# Fitting a helical minibinder to a Haladaptatus copper-binding protein

An arginine stands beside a patch of methionines and valines on the strands of the target, a plastocyanin/azurin-family copper-binding protein from Haladaptatus. A 63-residue minibinder lays two helices across this surface. All structures and binding changes described here are a model's predictions, not experimental observations.

Target sequence: MCCFRFGGRVSGWRGQGPQSIAGQQNPTLQLEPGRAYGVMWQNLDGQPHTFALTDSNGENLPVILPTVRSMQHGEPMMGGQNGTMMGGANGTMMGGQNETMMDEMMADHRGREEPPEDAIRVTPQVAEEGAVQMLVFVATRDVAQYICTVHPSTMVGDVTLRPDQGNSGGQHDGNRNHEDNGESDNTGSHAHD

Starting binder: SDLEEIYNDLYNLMDKIFKEVFNKVKEEKGLSAEQVEEYNSKKIDEYMKEFEKILERLEKYLS

Predicted structure:
């Protein structure tokens, strides 16, 4: 399942779906690094809320696509497309430091997919009870939490980044005795799997 | 550009979900908040395949 649904209250994010998070407060999300995920959330209490993803230090990450849509009373909210305009703020810092960017790229082994360059850090605020916001984010390896930036102490859930599929050694090797499993005999010398 | 097409498809799908799931059901059936939540869950599952296809295109573009 690539889409999560929540209700937003000052007291916490309420999981609404899929079934694995339904009815839970601030549910932990288990995501695959580099994958894109959708979020839909509804304001349940009429308080101002946002959606953001943070690293383990609580810093907002630029991982949300600028295609944020907000809806109240059947009308699109005008601020729902501001991500493209905010993407223009990156010009000076990115354009003027080629050597620094090359060092980051050479030191960077995060691997998979990176968000678009115009990704934003925080969605526009939604403050009307019943209003809905939809967004897409890329789960980079730095992602550790999702929050409301207005209520970050109560509206915060954890993100667990799962290892790559098919490389969770023990489960694939343990029960797979097909023709391809005959070669797993040579892996017995690897203690770190 | 291909990224702009992906963004437009996301916007169009989101608008479709809003119009067909949240606004129509609440206004036409007089459902409670709990009934709206249950109905929304079912309708969103119907759009999930479209959403996943757009996300696959995004992941290919980003790779």

Each step makes swaps in the current lead, the best binder so far. Swapped residues always belong to the binder, and the partners they touch belong to the target.

## 1. Positions 10 and 51

Binder Leu10 touches target Val136, while Phe51 rests on target Cys3, Gly38 and Val136. What follows from changing leucine 10 to tyrosine and phenylalanine 51 to tyrosine?

Predicted binding is weaker, and the starting design remains the lead. The model cannot place this variant reliably. Burying hydroxyl groups against a largely nonpolar surface may be costly, but either swap could be responsible.

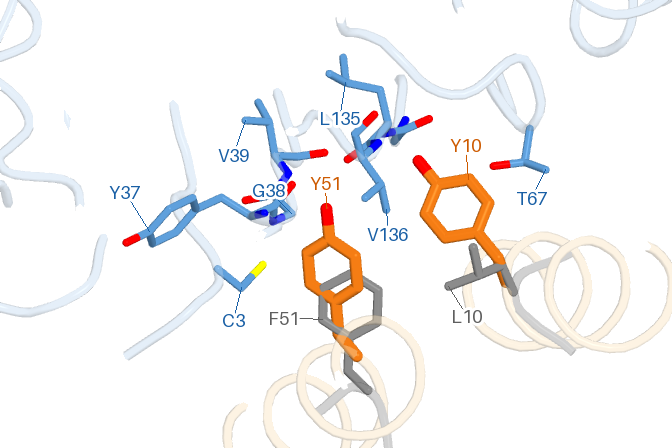
Leucine 10 to tyrosine and phenylalanine 51 to tyrosine are overlaid on the earlier pose, with old side chains gray, new ones orange, and target residues including Cys3 and Val136 blue. The close-ups each come from a single predicted structure, whose polar contacts are dashed; a bond that most other predictions lack is treated as absent in the text.

## 2. Positions 3 and 17

On the first helix, Leu3 meets target Pro116 and Ile17 meets target Met134. How does the binder fare with leucine 3 to asparagine and isoleucine 17 to threonine?

It ranks worse, so neither swap is kept. No dependable complex emerges. Both swaps make a hydrophobic contact residue more polar, which plausibly suits the proline ring and methionine side chain less well.

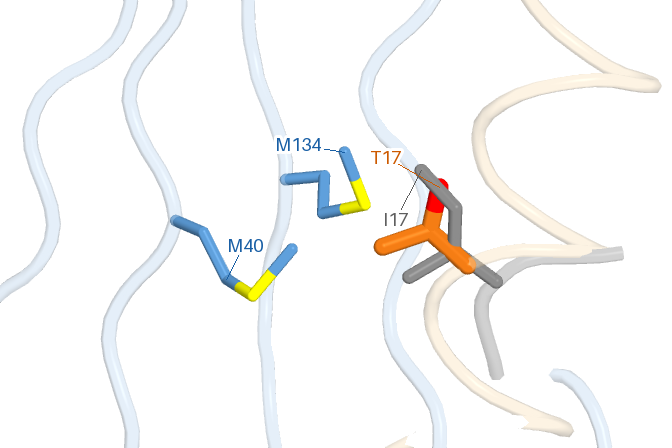
Isoleucine 17 to threonine is overlaid on the earlier pose near target Met40 and Met134.

## 3. Positions 41 and 59

On the second helix, Ser41 hydrogen-bonds to target Arg5. Binder Glu59 forms a salt bridge with target Arg35 and a hydrogen bond to the backbone of Ala36. What do serine 41 to threonine and glutamate 59 to leucine do?

The variant scores below the current lead and is dropped. Its placement is uncertain. Threonine retains a hydroxyl, whereas leucine can make neither of the glutamate's polar interactions, so position 59 is the likelier cause.

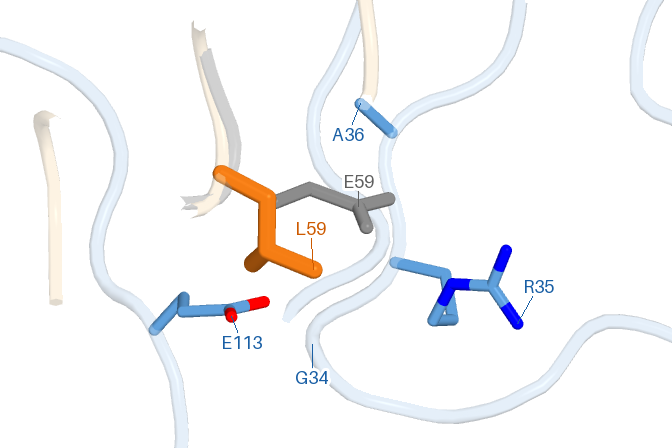
Glutamate 59 to leucine is overlaid on the earlier pose beside target Arg35 and Ala36.

## 4. Positions 10 and 11

Binder Leu10 sits against target Val136, and its neighbour Tyr11 leans on target Arg69. What is the effect of leucine 10 to isoleucine with tyrosine 11 to glutamate?

Predicted binding is far stronger, and this becomes the current lead. Ile10 keeps the valine contact. Glu11 touches target Thr67 and forms a salt bridge with Arg69, which already pairs with binder Asp15. Farther along, binder Phe22 gains contact with target Met71. Another carboxylate beside the positive arginine is the most plausible explanation, though the isoleucine may contribute.

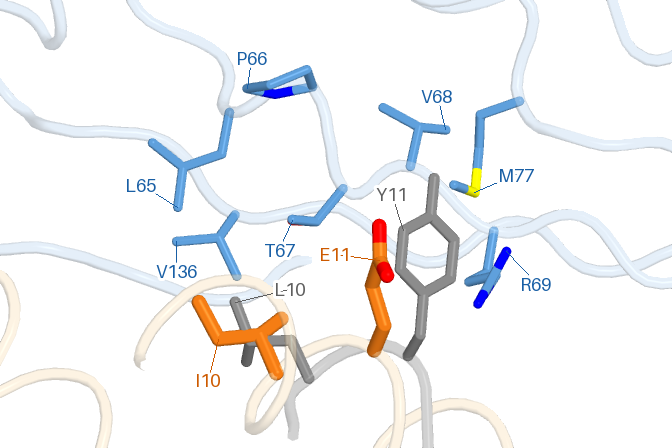
Leucine 10 to isoleucine and tyrosine 11 to glutamate appear with target Thr67, Arg69 and Val136.

## 5. Positions 51 and 63

Binder Phe51 covers target Cys3, Gly38 and Val136, while the terminal Ser63 only grazes target Arg112. How do phenylalanine 51 to methionine and serine 63 to asparagine compare?

They are predicted to improve binding, and both carry forward. Met51 touches only target Cys3, Asn63 brushes target Gly34 and the loop around Gly111, and binder Asp45 gains a salt bridge with target Arg5. A flexible methionine may let the helix settle more comfortably than a rigid ring does, but its effect is not isolated.

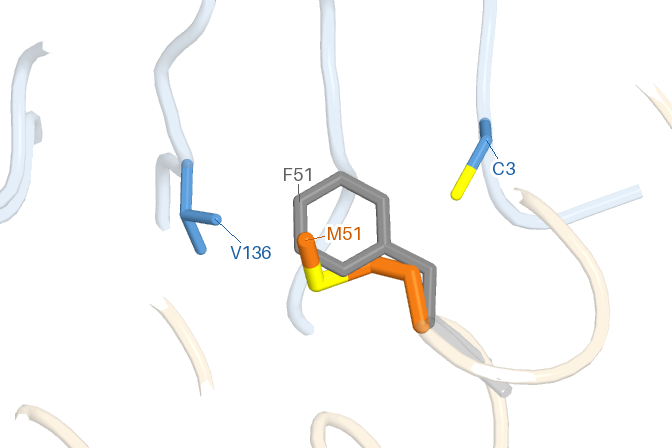
Phenylalanine 51 to methionine is shown near target Cys3 and Val136, with the old binder superimposed on the new pose.

## 6. Positions 45 and 55

Binder Asp45 now pairs with target Arg5, and Leu55 nestles against target Ala36, Tyr37 and Val136. What happens with aspartate 45 to lysine and leucine 55 to glutamate?

The design ranks far worse and is discarded. The binder adopts a different pose, in which Lys45 pairs with target Glu75 and Glu55 with target Arg5. Reversing one charge and placing another on a hydrophobic patch probably undermines the earlier arrangement. New salt bridges alone do not signal a better design.

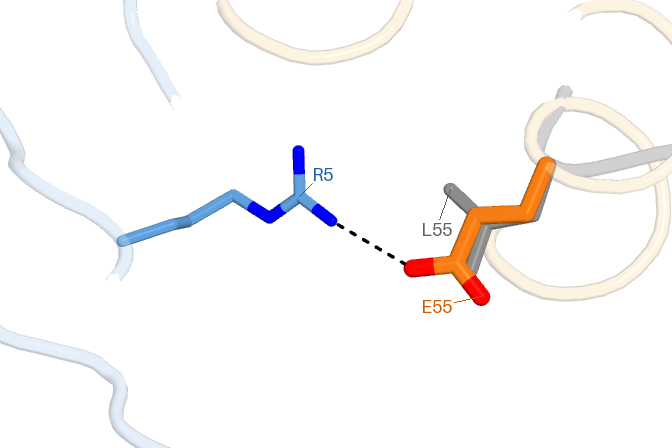
Leucine 55 to glutamate is shown with target Arg5, the old binder superimposed on the new pose.

## 7. Positions 55 and 61

Binder Leu55 lies on target Ala36, Tyr37 and Val136, whereas Tyr61 merely skims target Met106 and His109. What about leucine 55 to lysine with tyrosine 61 to alanine?

By the model, this variant is much less likely to bind, and the current lead stays. It has no trustworthy pose. Since the tyrosine makes so little contact, the charge at position 55 is the main suspect, although removing a large ring could also affect the binder's fold.

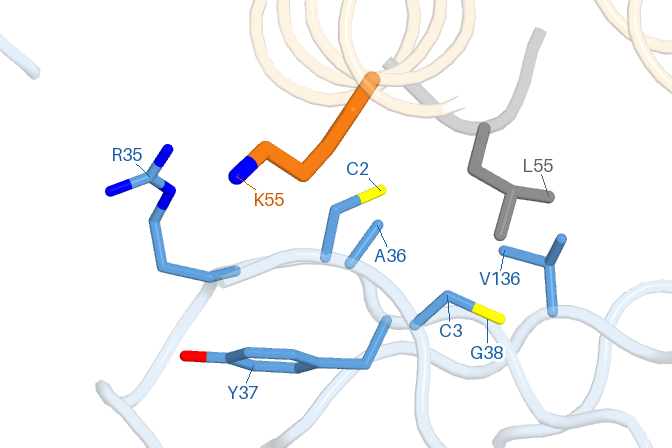
Leucine 55 to lysine appears among target Arg35, Ala36, Tyr37 and Val136.

## 8. Positions 45 and 62

Binder Asp45 bridges to target Arg5, and Leu62, at the end of the second helix, touches target Pro116 and Val138. Where do aspartate 45 to glutamate and leucine 62 to serine leave the design?

It scores far below the current lead and is set aside. The model finds no convincing arrangement. Glutamate preserves the negative charge, so losing the leucine's hydrophobic contact seems the larger disturbance, though the longer acid might also fit poorly.

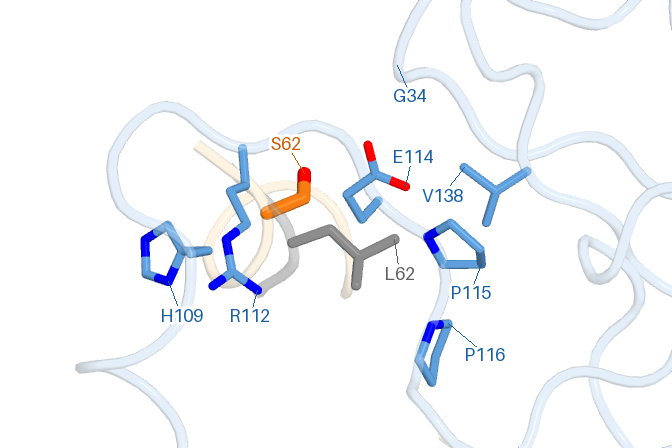
Leucine 62 to serine is overlaid on the earlier pose near target Pro115, Pro116 and Val138.

## 9. Positions 4 and 55

Binder Glu4 has no lasting partner, while Leu55 contacts target Ala36, Tyr37 and Val136. What comes of glutamate 4 to lysine and leucine 55 to serine?

Predicted binding is far weaker, so the lead is unchanged. The binder shifts: Ser55 meets target Met1, Leu62 picks up target Pro115, and Lys4 remains unengaged. Serine is uncharged, which suggests that the trouble at position 55 extends beyond charge to the loss of leucine's nonpolar bulk.

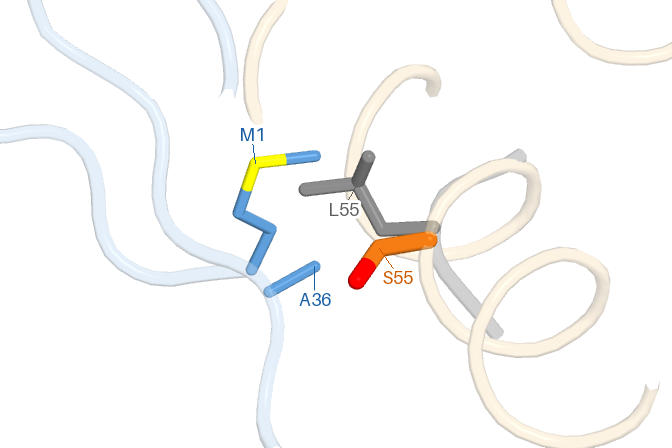
Leucine 55 to serine is shown with target Met1 and Ala36, the old binder superimposed on the new pose.

## 10. Positions 18 and 22

Binder Phe18 sits among target Arg69, Ser70, Met71, Val132 and Met134. A turn away, Phe22 touches target Met40 and Val132. How does the model judge phenylalanine 18 to tyrosine with phenylalanine 22 to isoleucine?

The pair is predicted to impair binding and is not retained. Ile22 keeps the same partners, but Tyr18 holds only target Met71. The added hydroxyl probably prevents the ring from seating in this mostly nonpolar spot.

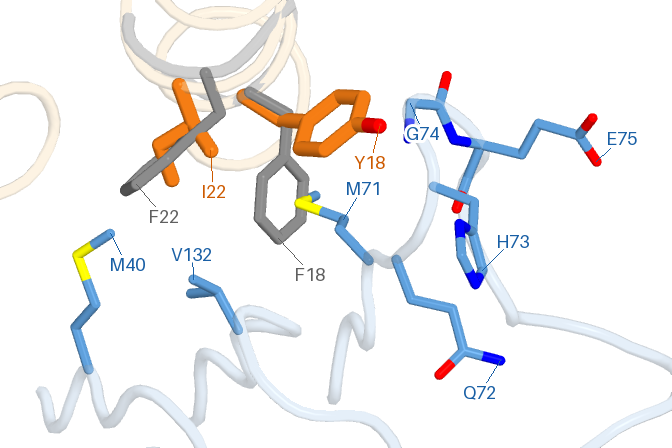
Phenylalanine 18 to tyrosine and phenylalanine 22 to isoleucine appear with target Met40, Met71 and Val132.

## 11. Positions 1 and 37

Binder Ser1 makes no consistent contact, while Glu37 touches target Gln16 and forms a salt bridge with Arg5. What results from serine 1 to tryptophan and glutamate 37 to tyrosine?

The variant ranks worse, leaving the current lead in place. Trp1 finds no stable partner. Tyr37 reaches target Gln16, Met40 and Gln42 but loses Arg5. The new packing may not repay that loss, or the tryptophan may carry its own cost.

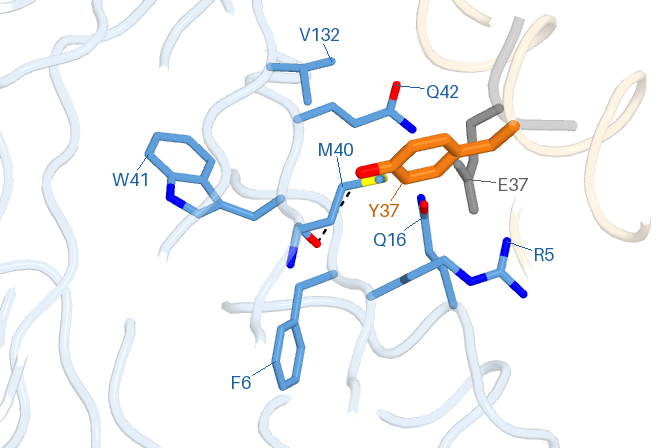
Glutamate 37 to tyrosine is shown beside target Arg5, Gln16, Met40 and Gln42.

## 12. Positions 15 and 26

Binder Asp15 forms a salt bridge with target Arg69, and Lys26 has no regular contact. What follows from aspartate 15 to tryptophan and lysine 26 to tyrosine?

The model predicts much weaker binding, and both swaps are dropped. Trp15 touches target Pro76 instead of the arginine, while Tyr26 stays unengaged. The likely cause is that a bulky neutral ring cannot replace the charge pairing, consistent with step 4.

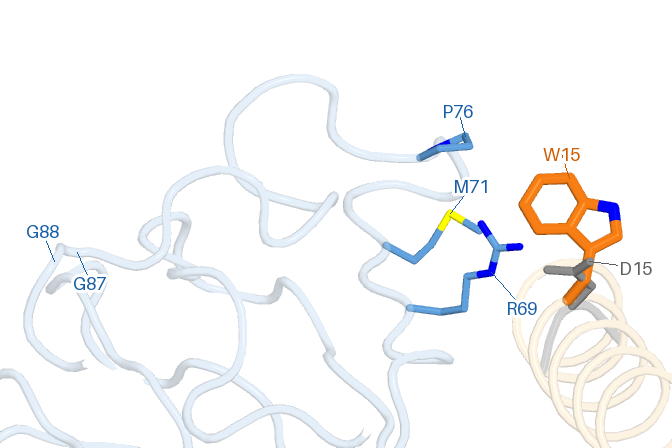
Aspartate 15 to tryptophan appears with target Arg69, Met71 and Pro76.

## 13. Positions 2 and 18

Binder Asp2 just brushes target Asp103, while Phe18 lies against target Arg69, Ser70, Met71, Val132 and Met134. How do aspartate 2 to valine and phenylalanine 18 to aspartate fare?

They score below the current lead, which stands. Val2 has no steady partner. Asp18 forms a salt bridge with target Arg69 and touches Met71, but gives up the ring's other contacts. Binder Asp45 also loses its bridge to target Arg5. As with tyrosine here, losing the packing against target Val132 and Met134 seems costly.

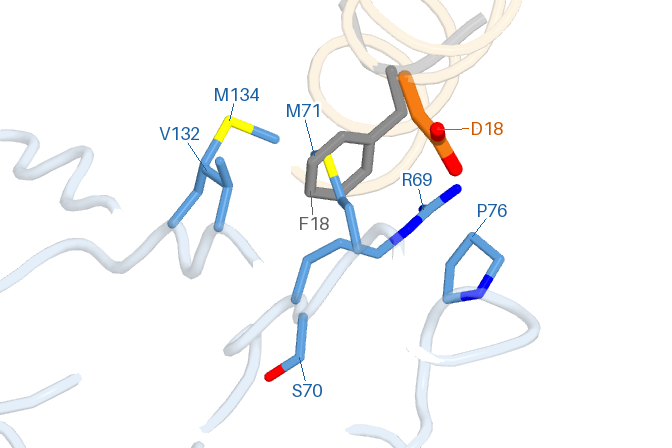
Phenylalanine 18 to aspartate is shown among target Arg69, Met71, Val132 and Met134.

## 14. Positions 37 and 48

Binder Glu37 pairs with target Arg5 and touches Gln16, while Met48 rests on target Cys3. What is the effect of glutamate 37 to phenylalanine with methionine 48 to phenylalanine?

The design ranks better and becomes the current lead. Phe37 spreads across target Arg5, Gln16, Met40, Gln42 and Val132. Phe48 keeps target Cys3 and adds Arg5 and Met40. Aromatic rings pack well against arginine and methionine, which may outweigh the lost salt bridge. Unlike the tyrosine in step 11, Phe37 retains the arginine and reaches the valine, but the accompanying swaps differ, so neither ring earns sole credit.

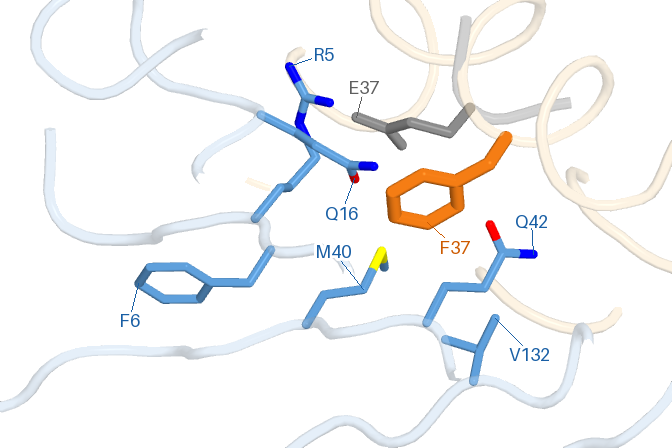
Glutamate 37 to phenylalanine appears with target Arg5, Gln16, Met40, Gln42 and Val132.

## 15. Positions 22 and 33

Binder Phe22 contacts target Met40, Met71 and Val132. Binder Ala33 touches target Gly130 and hydrogen-bonds through its backbone to target Gln42. What do phenylalanine 22 to proline and alanine 33 to proline do?

Predicted binding is about the same, and the current lead is kept. Pro22 makes no lasting contact, and Pro33 touches target Gln42 and Gly130 without the hydrogen bond. Binder Tyr7 loses target Pro116, and binder Phe37 loses target Arg5. The contacts do not explain this tolerance, especially as proline often disrupts helices.

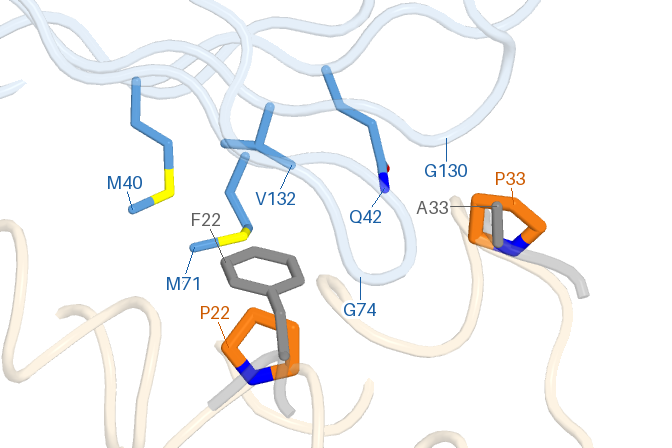
Phenylalanine 22 to proline and alanine 33 to proline are shown with target Met40, Gln42, Met71 and Gly130.

## 16. Positions 34 and 55

Binder Glu34 forms a salt bridge with target Arg9 and touches Leu44, while binder Leu55 meets target Cys2, Ala36, Tyr37 and Val136. What happens with glutamate 34 to leucine and leucine 55 to arginine?

The variant ranks far worse and is not kept. Leu34 touches target Gln42 and Leu44, but the bridge is gone. Arg55 retains target Cys2 and Ala36 and hydrogen-bonds to the latter's backbone, yet loses Tyr37 and Val136 and lies near the positive target Arg35. Lost hydrophobic packing would fit every replacement tried at position 55, probably compounded here by repulsion and the missing bridge.

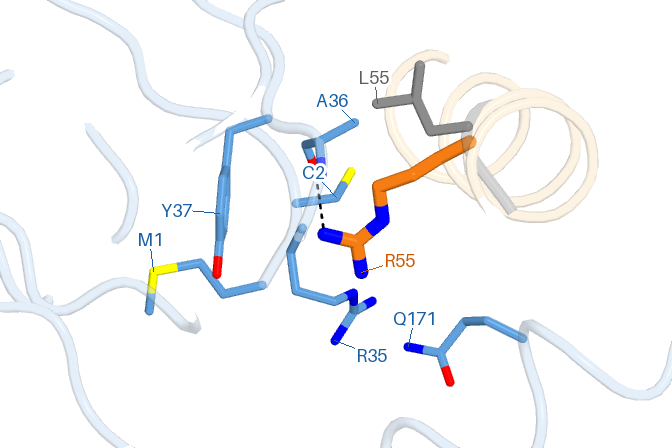
Leucine 55 to arginine is shown near target Cys2, Arg35 and Ala36, with the old binder superimposed on the new pose.

## What the target asks of a binder

The best design comes from step 14. It combines the swaps of steps 4, 5 and 14, ranks far better than the start, and has a confidently predicted interface.

Final binder: SDLEEIYNDIENLMDKIFKEVFNKVKEEKGLSAEQVFEYNSKKIDEYFKEMEKILERLEKYLN

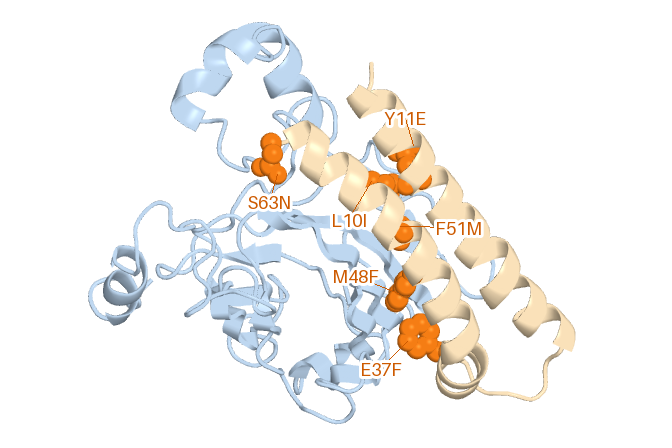
The whole final complex shows the target in pale blue, the binder in pale orange, and side chains that differ from the start as orange spheres.

Because swaps come in pairs, individual preferences remain inferences. On the binder's first helix, the predictions favor acids at positions 11 and 15 facing target Arg69, and phenylalanine at 18 against target Val132 and Met134. Nonpolar side chains at 3, 10 and 17 appear to support them.

On the second helix, they favor phenylalanines at 37 and 48 around target Arg5 and Met40, methionine at 51, and leucines at 62 and, most consistently, 55. Acids at 34, 45 and 59 complement target Arg9, Arg5 and Arg35, respectively.

The predictions argue against charged or small polar residues at binder position 55, tyrosine or aspartate at 18, serine at 62, and removing the acid at 15. They favor a binder that pairs acids with the target's arginines while keeping its hydrophobic patches covered.